The target is the mRNA interferase from Helicobacter.

Target sequence: MIAKKYTPDLGDVVSLDFIPSEETNTSEANPQEAKDIKPKQRLAVVLSPITYNKASGLCVCVPITSQIRDYPFEVPITLKTKMMILADQIKSVDFAQRNATPITKIHISKIYQIKKLLASLLGLQFALN

Starting minibinder sequence: NRFSEKEYEFLFEALVENMQDLRAAYLMVRSEEEREEILKSLKKRLKYNLEMDEDDEEFQEIYRKILEVVLRPGFSKEKAIELAAEIVRRLRSQ

Predicted structure:
């Protein structure tokens, strides 16, 4: 836990507040209803370096889920329990708005597994063999 | 010993990336306090990737060598690759 101000760095596992309005815009999905719901915390792996993150106020990340589905873009990780990084669900988030909180760092092999899957998804010639 | 062969490959790539990020932090126009915060985080990433303690003499030597190369005006990705390969070779030989 960082005492004052935290800027995520590549390889950090962070906790992020979920922002429901991000997916739908409006609909009067009852703002009061949404406000009464306790904020859900979502875990994510940061993929962008601190230099980008500090300058932009954003970080590029992929989520971690407890659901295991044998999906090709899952990368297994053990935190308190076995979980999966969803390498294809990349997003850019405002880490201050999401109250990003550092949890741990992941092993470099996991970072490269995620990057290899993303390179394949994006059609990049990735010859790491 | 410390890493598998595949992990040495990942470490090599991470060292190159870390050096390029250190160089970018050095070149950014920022207050000294902001630069110090960024450099501290990049040093922490390096320590974690090497699986060493910050007060380890080997870590301190590696970090010093990295800064020496990264801070030179002639720094390039090719120089980062050369140093990363040297570091990995030394770790393998231990």
């Amino acid at each position: 836990m960082i005492a004052k101000k935290y800027t995520p760095d590549l390889g950090d596992v962070v906790s992020l507040d979920f922002i429901p309005s991000e997916e739908t815009n409006t609909s009067e999905a009852n703002p009061q209803e949404a406000k009464d719901i306790k904020p859900k915390q979502r875990l994510a792996v940061v993929l962008s370096p601190i230099t980008y993150n500090k300058a932009s106020g954003l970080c590029v990340c992929v989520p971690i889920t407890s659901q295991i589905r044998d999906y090709p873009f899952e990368v297994p990780i053990t935190l308190k329990t076995k979980m999966m990084i969803l390498a294809d669900q990349i997003k850019s988030v405002d880490f201050a708005q999401r109250n990003a909180t550092p949890i741990t760092k992941i092993h470099i092999s996991k970072i490269y597994q995620i990057k290899k899957l993303l390179a394949s998804l994006l059609g990049l010639q990735f010859a790491l063999n | 010993n410390r890493f598998s062969e595949k992990e040495y490959e990942f470490l090599f790539e991470a060292l190159v990336e870390n050096m390029q990020d250190l160089r970018a932090a050095y070149l950014m126009v920022r207050s000294e306090e902001e630069r110090e915060e960024i450099l501290k985080s990049l040093k922490k990433r390096l320590k974690y990737n090497l699986e060493m303690d910050e007060d380890d003499e080997e870590f301190q030597e590696i970090y010093r060598k990295i800064l020496e190369v990264v801070l030179r005006p002639g720094f390039s990705k090719e120089k980062a690759i050369e140093l990363a390969a040297e570091i990995v070779r030394r770790l393998r030989s231990q």

Every structure and binding outcome here is a computer prediction, and none has been measured.

## Design 1

We begin with two replacements in the binder, E7->D and N49->P, and the result scores far below the starting design, our first template. In the template, E7 on the first helix rests against target H107, and N49 on the second helix against target I108. The variant has no reliable bound position. Proline lacks a backbone NH and may distort the helix, but we cannot separate its effect from that of shortening E7.

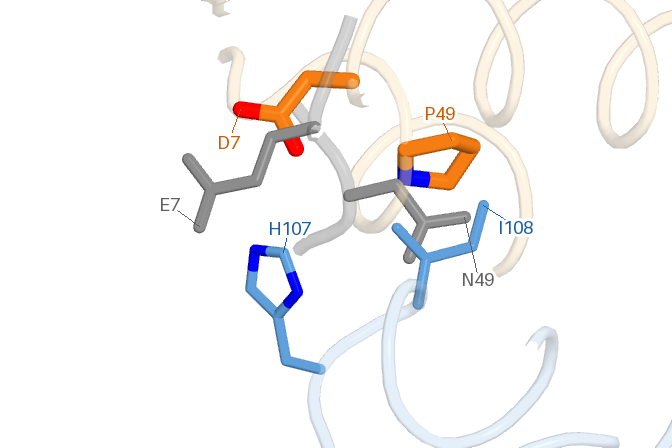
E7->D and N49->P beside target H107 and I108, with old side chains in gray, new ones in orange and target residues in blue. In every panel, a dashed line is a polar contact in that particular model; the text goes by what most predictions agree on, which may be fewer bonds.

## Design 2

Y48->E, on its own, gives a much poorer predicted binder. The tyrosine, on the second helix, lies against target K105 and hydrogen bonds to its backbone. Glutamate might seem a natural partner for a lysine, yet the binder can no longer be placed with confidence. Perhaps this spot prefers nonpolar contact with the lysine's carbon chain.

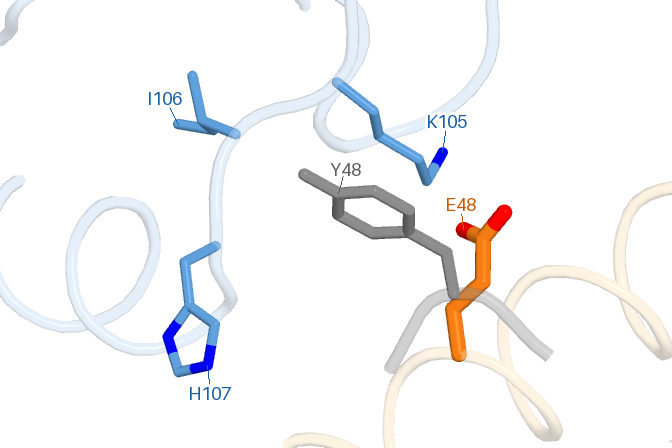
Y48->E with target K105, I106 and H107.

## Design 3

Next come S41->R and Y48->F, which together score far below the template. Binder S41 only grazes target D9 and I50, so arginine may be too bulky there. Phenylalanine keeps the ring at position 48 but drops the hydroxyl. With two replacements and no trustworthy model of the complex, either could be responsible.

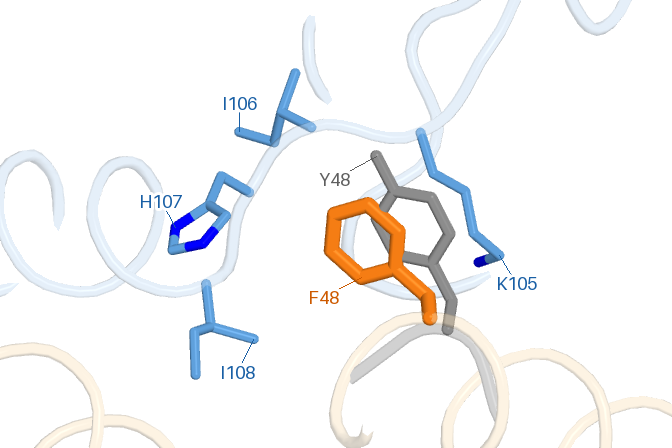
Y48->F overlaid on the template's pose, with target K105, I106, H107 and I108.

## Design 4

With F10->T and E51->Y, we get a far poorer predicted binder. Binder F10 nestles against target I108, S109 and Y112, while E51, in a loop, hydrogen bonds to target H107. The variant's docking is uncertain. Threonine probably cannot cover the surface that a phenyl ring does, though replacing the glutamate may also cost something.

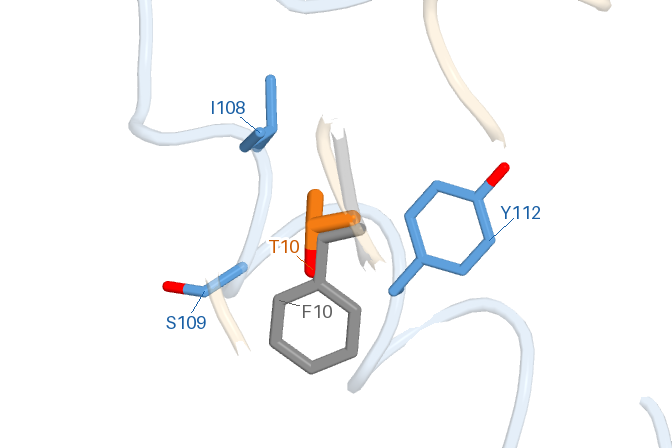
F10->T superimposed on the template's pose, near target I108, S109 and Y112.

## Design 5

The replacement E34->D scores above the template. On the binder's second helix, E34 leans against K54 of a target helix. Aspartate keeps that contact and adds a salt bridge to the same lysine. The charge is unchanged and the side chain is one carbon shorter, so the likely benefit is a better placed carboxylate. This design becomes the template.

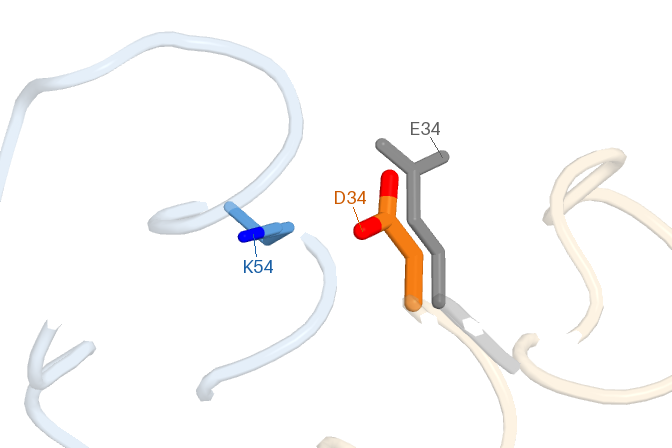
E34->D next to target K54.

## Design 6

Combining E17->N with I38->S puts the design far below the new template. Binder E17 touches target L10 and forms a salt bridge with target K115, and binder I38 sits against target I50, T51 and K54. No convincing complex emerges for the variant. It gives up a charge and a hydrophobic side chain at once, and either loss could matter.

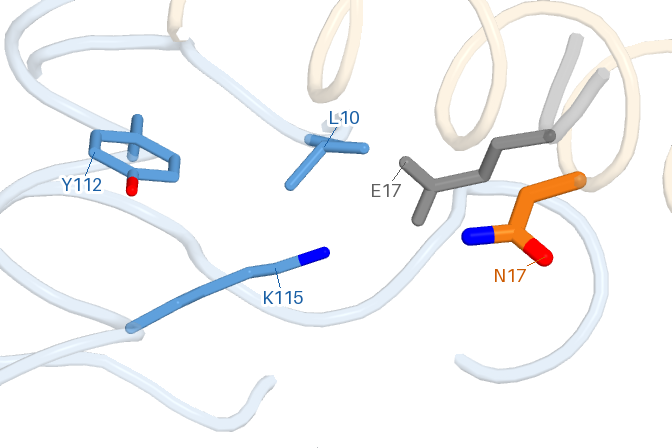
E17->N with target L10, Y112 and K115.

## Design 7

D21->M makes a much poorer predicted binder. The aspartate, on the first helix, contacts P49 in a target loop. Methionine could in principle suit a proline ring, but the prediction settles on no clear arrangement, so we have no new contacts to explain the drop.

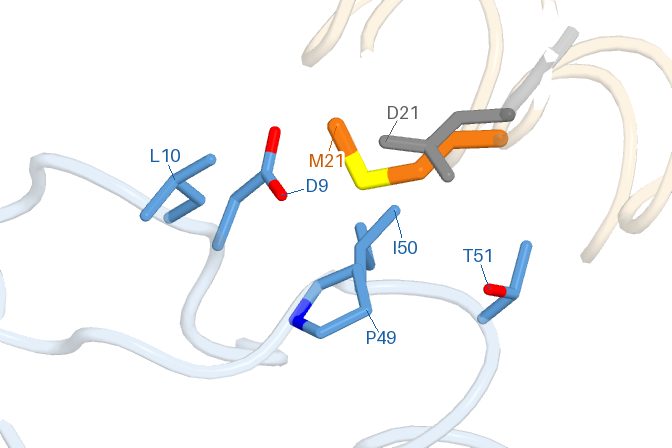
D21->M among target D9, L10, P49, I50 and T51.

## Design 8

Now we take E17->W alone, and it scores far below the template. Tryptophan might cover target L10, but it cannot reproduce the glutamate's salt bridge with target K115, and the binder's placement becomes doubtful. Both asparagine and tryptophan remove the charge, which hints that the acid is useful here, although only tryptophan is tested by itself.

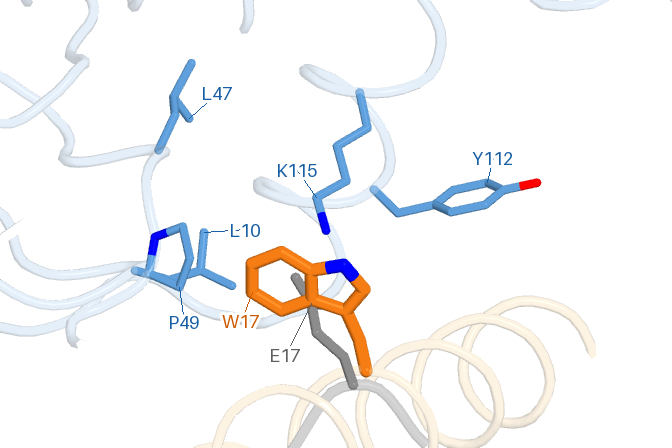
E17->W with target L10, L47, P49, Y112 and K115.

## Design 9

The design carrying D34->F is a far poorer predicted binder. Phenylalanine removes the carboxylate that pairs with target K54, and no dependable pose remains. At this position aspartate leads, glutamate follows and the aromatic ring trails well behind, suggesting that both charge and reach count.

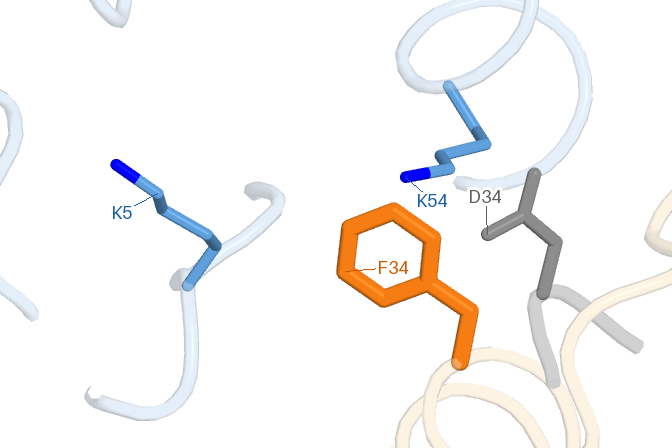
D34->F beside target K5 and K54.

## Design 10

One helical turn along, E37->W scores far below the template. Binder E37 hydrogen bonds to target T7 and makes its own salt bridge with target K54. With tryptophan, the complex cannot be modelled confidently. A large neutral ring is presumably a poor substitute for an acid that serves two polar partners.

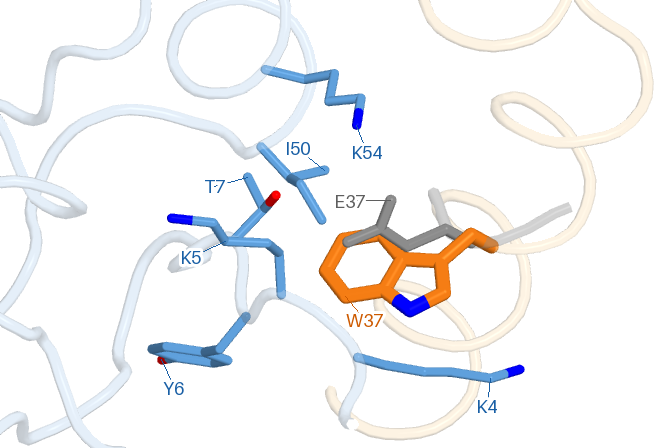
E37->W with target K4, K5, Y6, T7, I50 and K54.

## Design 11

Y48->R yields a poorer predicted binder than the template. Arginine still lies against target K105, but it loses the tyrosine's hydrogen bond to that backbone and its contact with target I106. Elsewhere, binder E7 parts from target H107. Putting a positive charge beside a lysine may contribute to the decline.

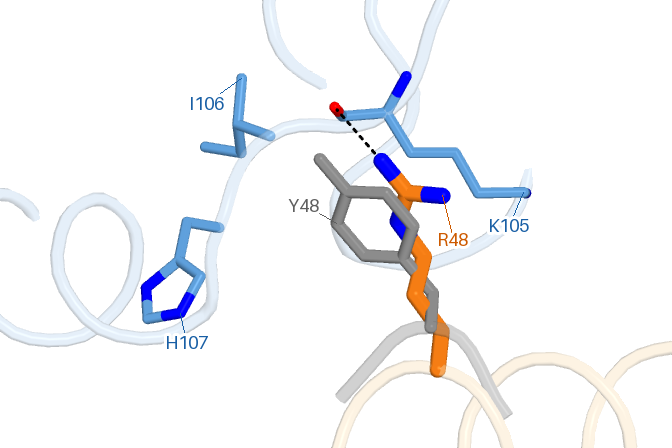
Y48->R near target K105, I106 and H107.

## Design 12

Two replacements on the first helix, L11->M and E13->M, together score above the template. Binder L11 touches target I108, whereas M11 has no lasting contact with the target. At position 13, both glutamate and methionine meet target Y112, and the flexible, nonpolar methionine may suit that ring better.

The contacts also change farther away. Binder Y48 now touches target H107, and binder N49 gains hydrogen bonds from its own backbone to target H107 and to the backbone of target I108. Binder E7 and K44 lose touch with target H107 and K105, respectively. We cannot credit either methionine alone, and both go into the template.

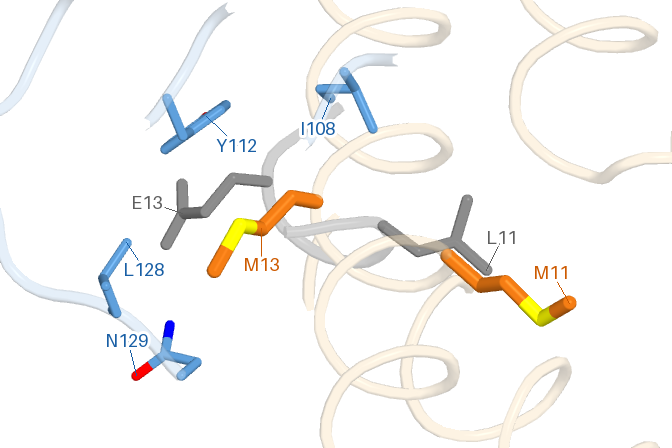
L11->M and E13->M with target I108, Y112, L128 and N129.

## Design 13

A14->G removes just a methyl group, and the design scores far below the template. The alanine only brushes target I108, and glycine makes similarly faint contact with target I108 and Y112. However, the newly gained hydrogen bonds of binder N49 disappear, as does the contact between binder Y48 and target H107. Glycine may loosen the first helix and so disturb its neighbor.

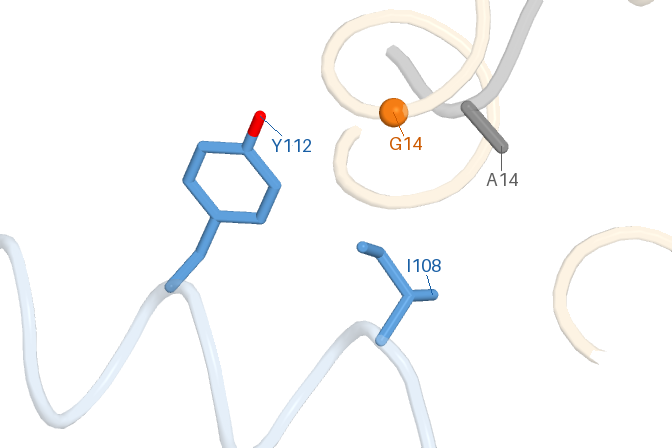
A14->G beside target I108 and Y112.

## Design 14

With A25->E, the design is a much poorer predicted binder. Alanine scarcely reaches target T51, while glutamate hydrogen bonds to it and meets target P49. But the whole binder shifts. Its F3, F10 and A14 gain contacts with target H107, Q113 and Y112, respectively. Meanwhile, its D34 no longer nestles against target K54, its E37 loses the hydrogen bond to target T7, and its I38 leaves target I50. The gains on the first helix apparently cannot repay the losses on the second.

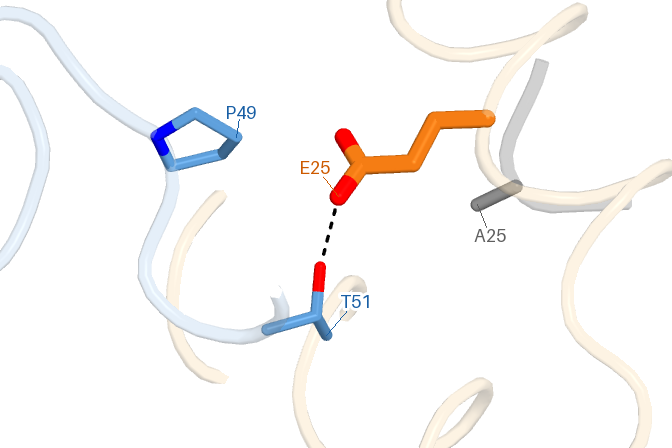
A25->E near target P49 and T51, with the old binder overlaid on the new pose.

## Design 15

D21->M returns, this time alongside M11 and M13, and again scores far below the template. Here the aspartate only skims target P49 and T51, yet replacing it leaves the binding position unresolved. Such light contacts do not explain so large an effect.

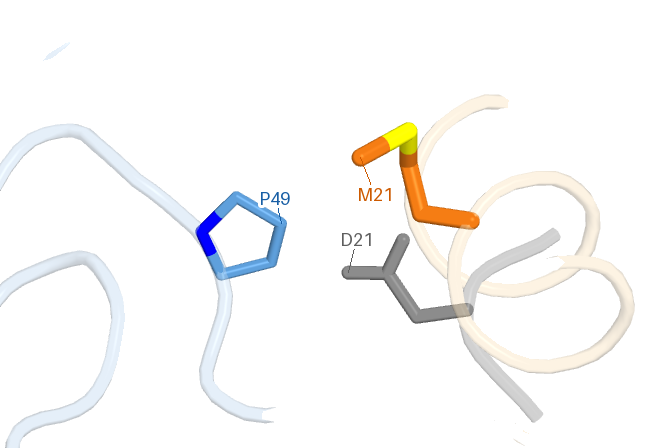
D21->M placed on the template's pose, beside target P49.

## Design 16

I38->A produces a far poorer predicted binder. Isoleucine fits against target I50 and K54, and the alanine variant finds no reliable seat on the target. The likely cause is lost hydrophobic contact, which would also fit the earlier design containing serine here.

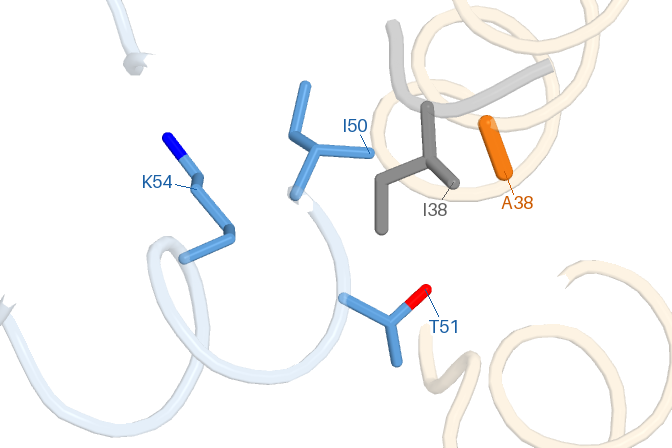
I38->A overlaid on the template's pose, with target I50, T51 and K54.

## Design 17

At the same position, I38->L scores far below the template. Leucine keeps the contacts with target I50 and K54 and adds target T51. Binder A24 also reaches T51, while binder S41 loses contact with I50. These small differences do not readily account for the result. Since leucine and isoleucine are the same size, the site may be sensitive to where the side chain branches.

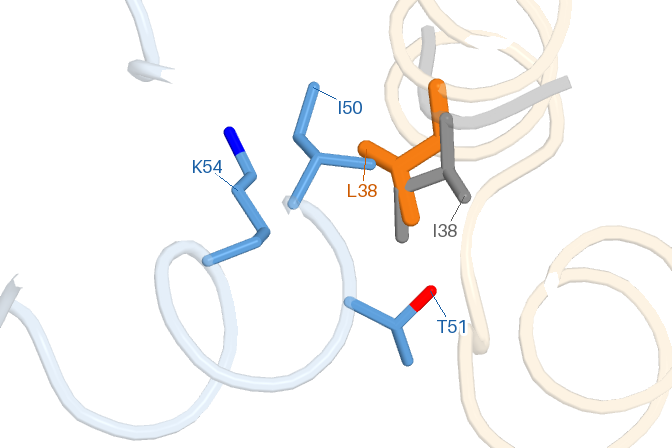
I38->L against target I50, T51 and K54.

## Design 18

Y48->V gives a better predicted binder and is carried forward. Tyrosine touches target K105, I106 and H107 and hydrogen bonds to the K105 backbone, whereas valine simply rests against K105. Binder E51 gains a close contact with target H107, and binder S41 loses one with target I50.

So the tyrosine's hydrogen bond is dispensable, at least in this template. A compact, uncharged side chain may suit K105 while leaving room for E51, though the other replacements at position 48 are made in earlier templates and are not strictly comparable.

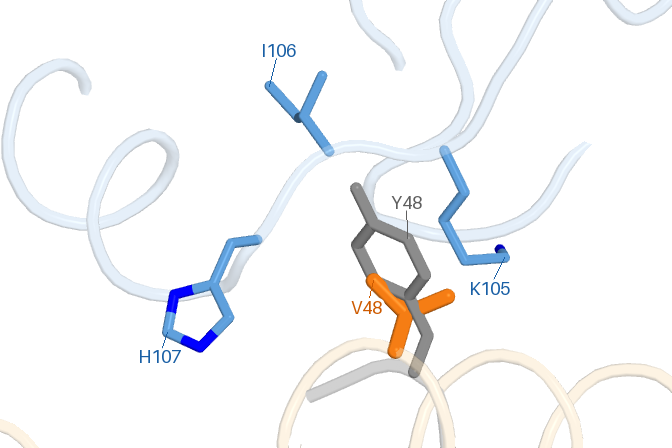
Y48->V with target K105, I106 and H107.

## What the predictions favor

Design 18 is the best overall. It carries L11->M, E13->M, E34->D and Y48->V, scores far above the starting design, and has a confidently predicted interface.

Final sequence: NRFSEKEYEFMFMALVENMQDLRAAYLMVRSEEDREEILKSLKKRLKVNLEMDEDDEEFQEIYRKILEVVLRPGFSKEKAIELAAEIVRRLRSQ

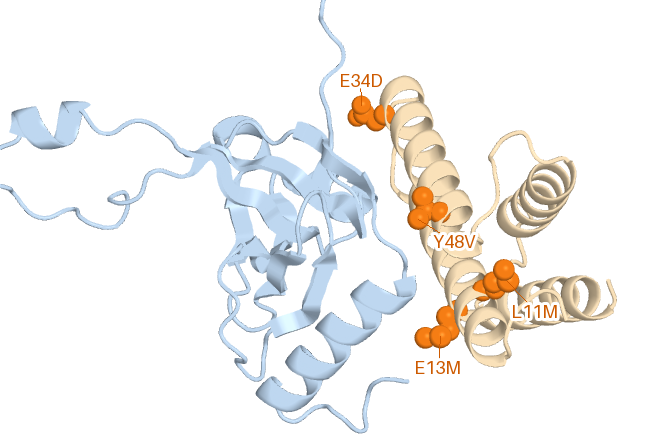
The whole final complex, with the target in pale blue, the binder in pale orange and side chains that differ from the start as orange spheres.

The binder's second helix carries most of the modelled interface. The predictions favor acids at positions 34 and 37, both paired with target K54, with the shorter aspartate at 34 and with E37 also bonding to target T7. Beside them, binder I38 and L42 cover target I50, and isoleucine is preferred at 38 even over leucine. Binder S41 and R45 meet target D9 with a hydrogen bond and a salt bridge. Farther along, a small nonpolar residue at 48 suits target K105, while binder N49 and E51 hydrogen bond around target H107 and I108.

On the first helix, the favored design offers nonpolar side chains: aromatic F10 against target H107, I108, S109 and Y112, and M13, tested only together with M11, against Y112. The predictions also favor keeping binder A14, E17, D21 and A25, although none is a main contact in the final complex.

They argue against aromatic rings in place of the acids at 17, 34 and 37, either charge at 48, glycine at 14, and probably proline at 49. They also caution against a new contact that comes at the cost of pulling the second helix away from target T7, I50 and K54.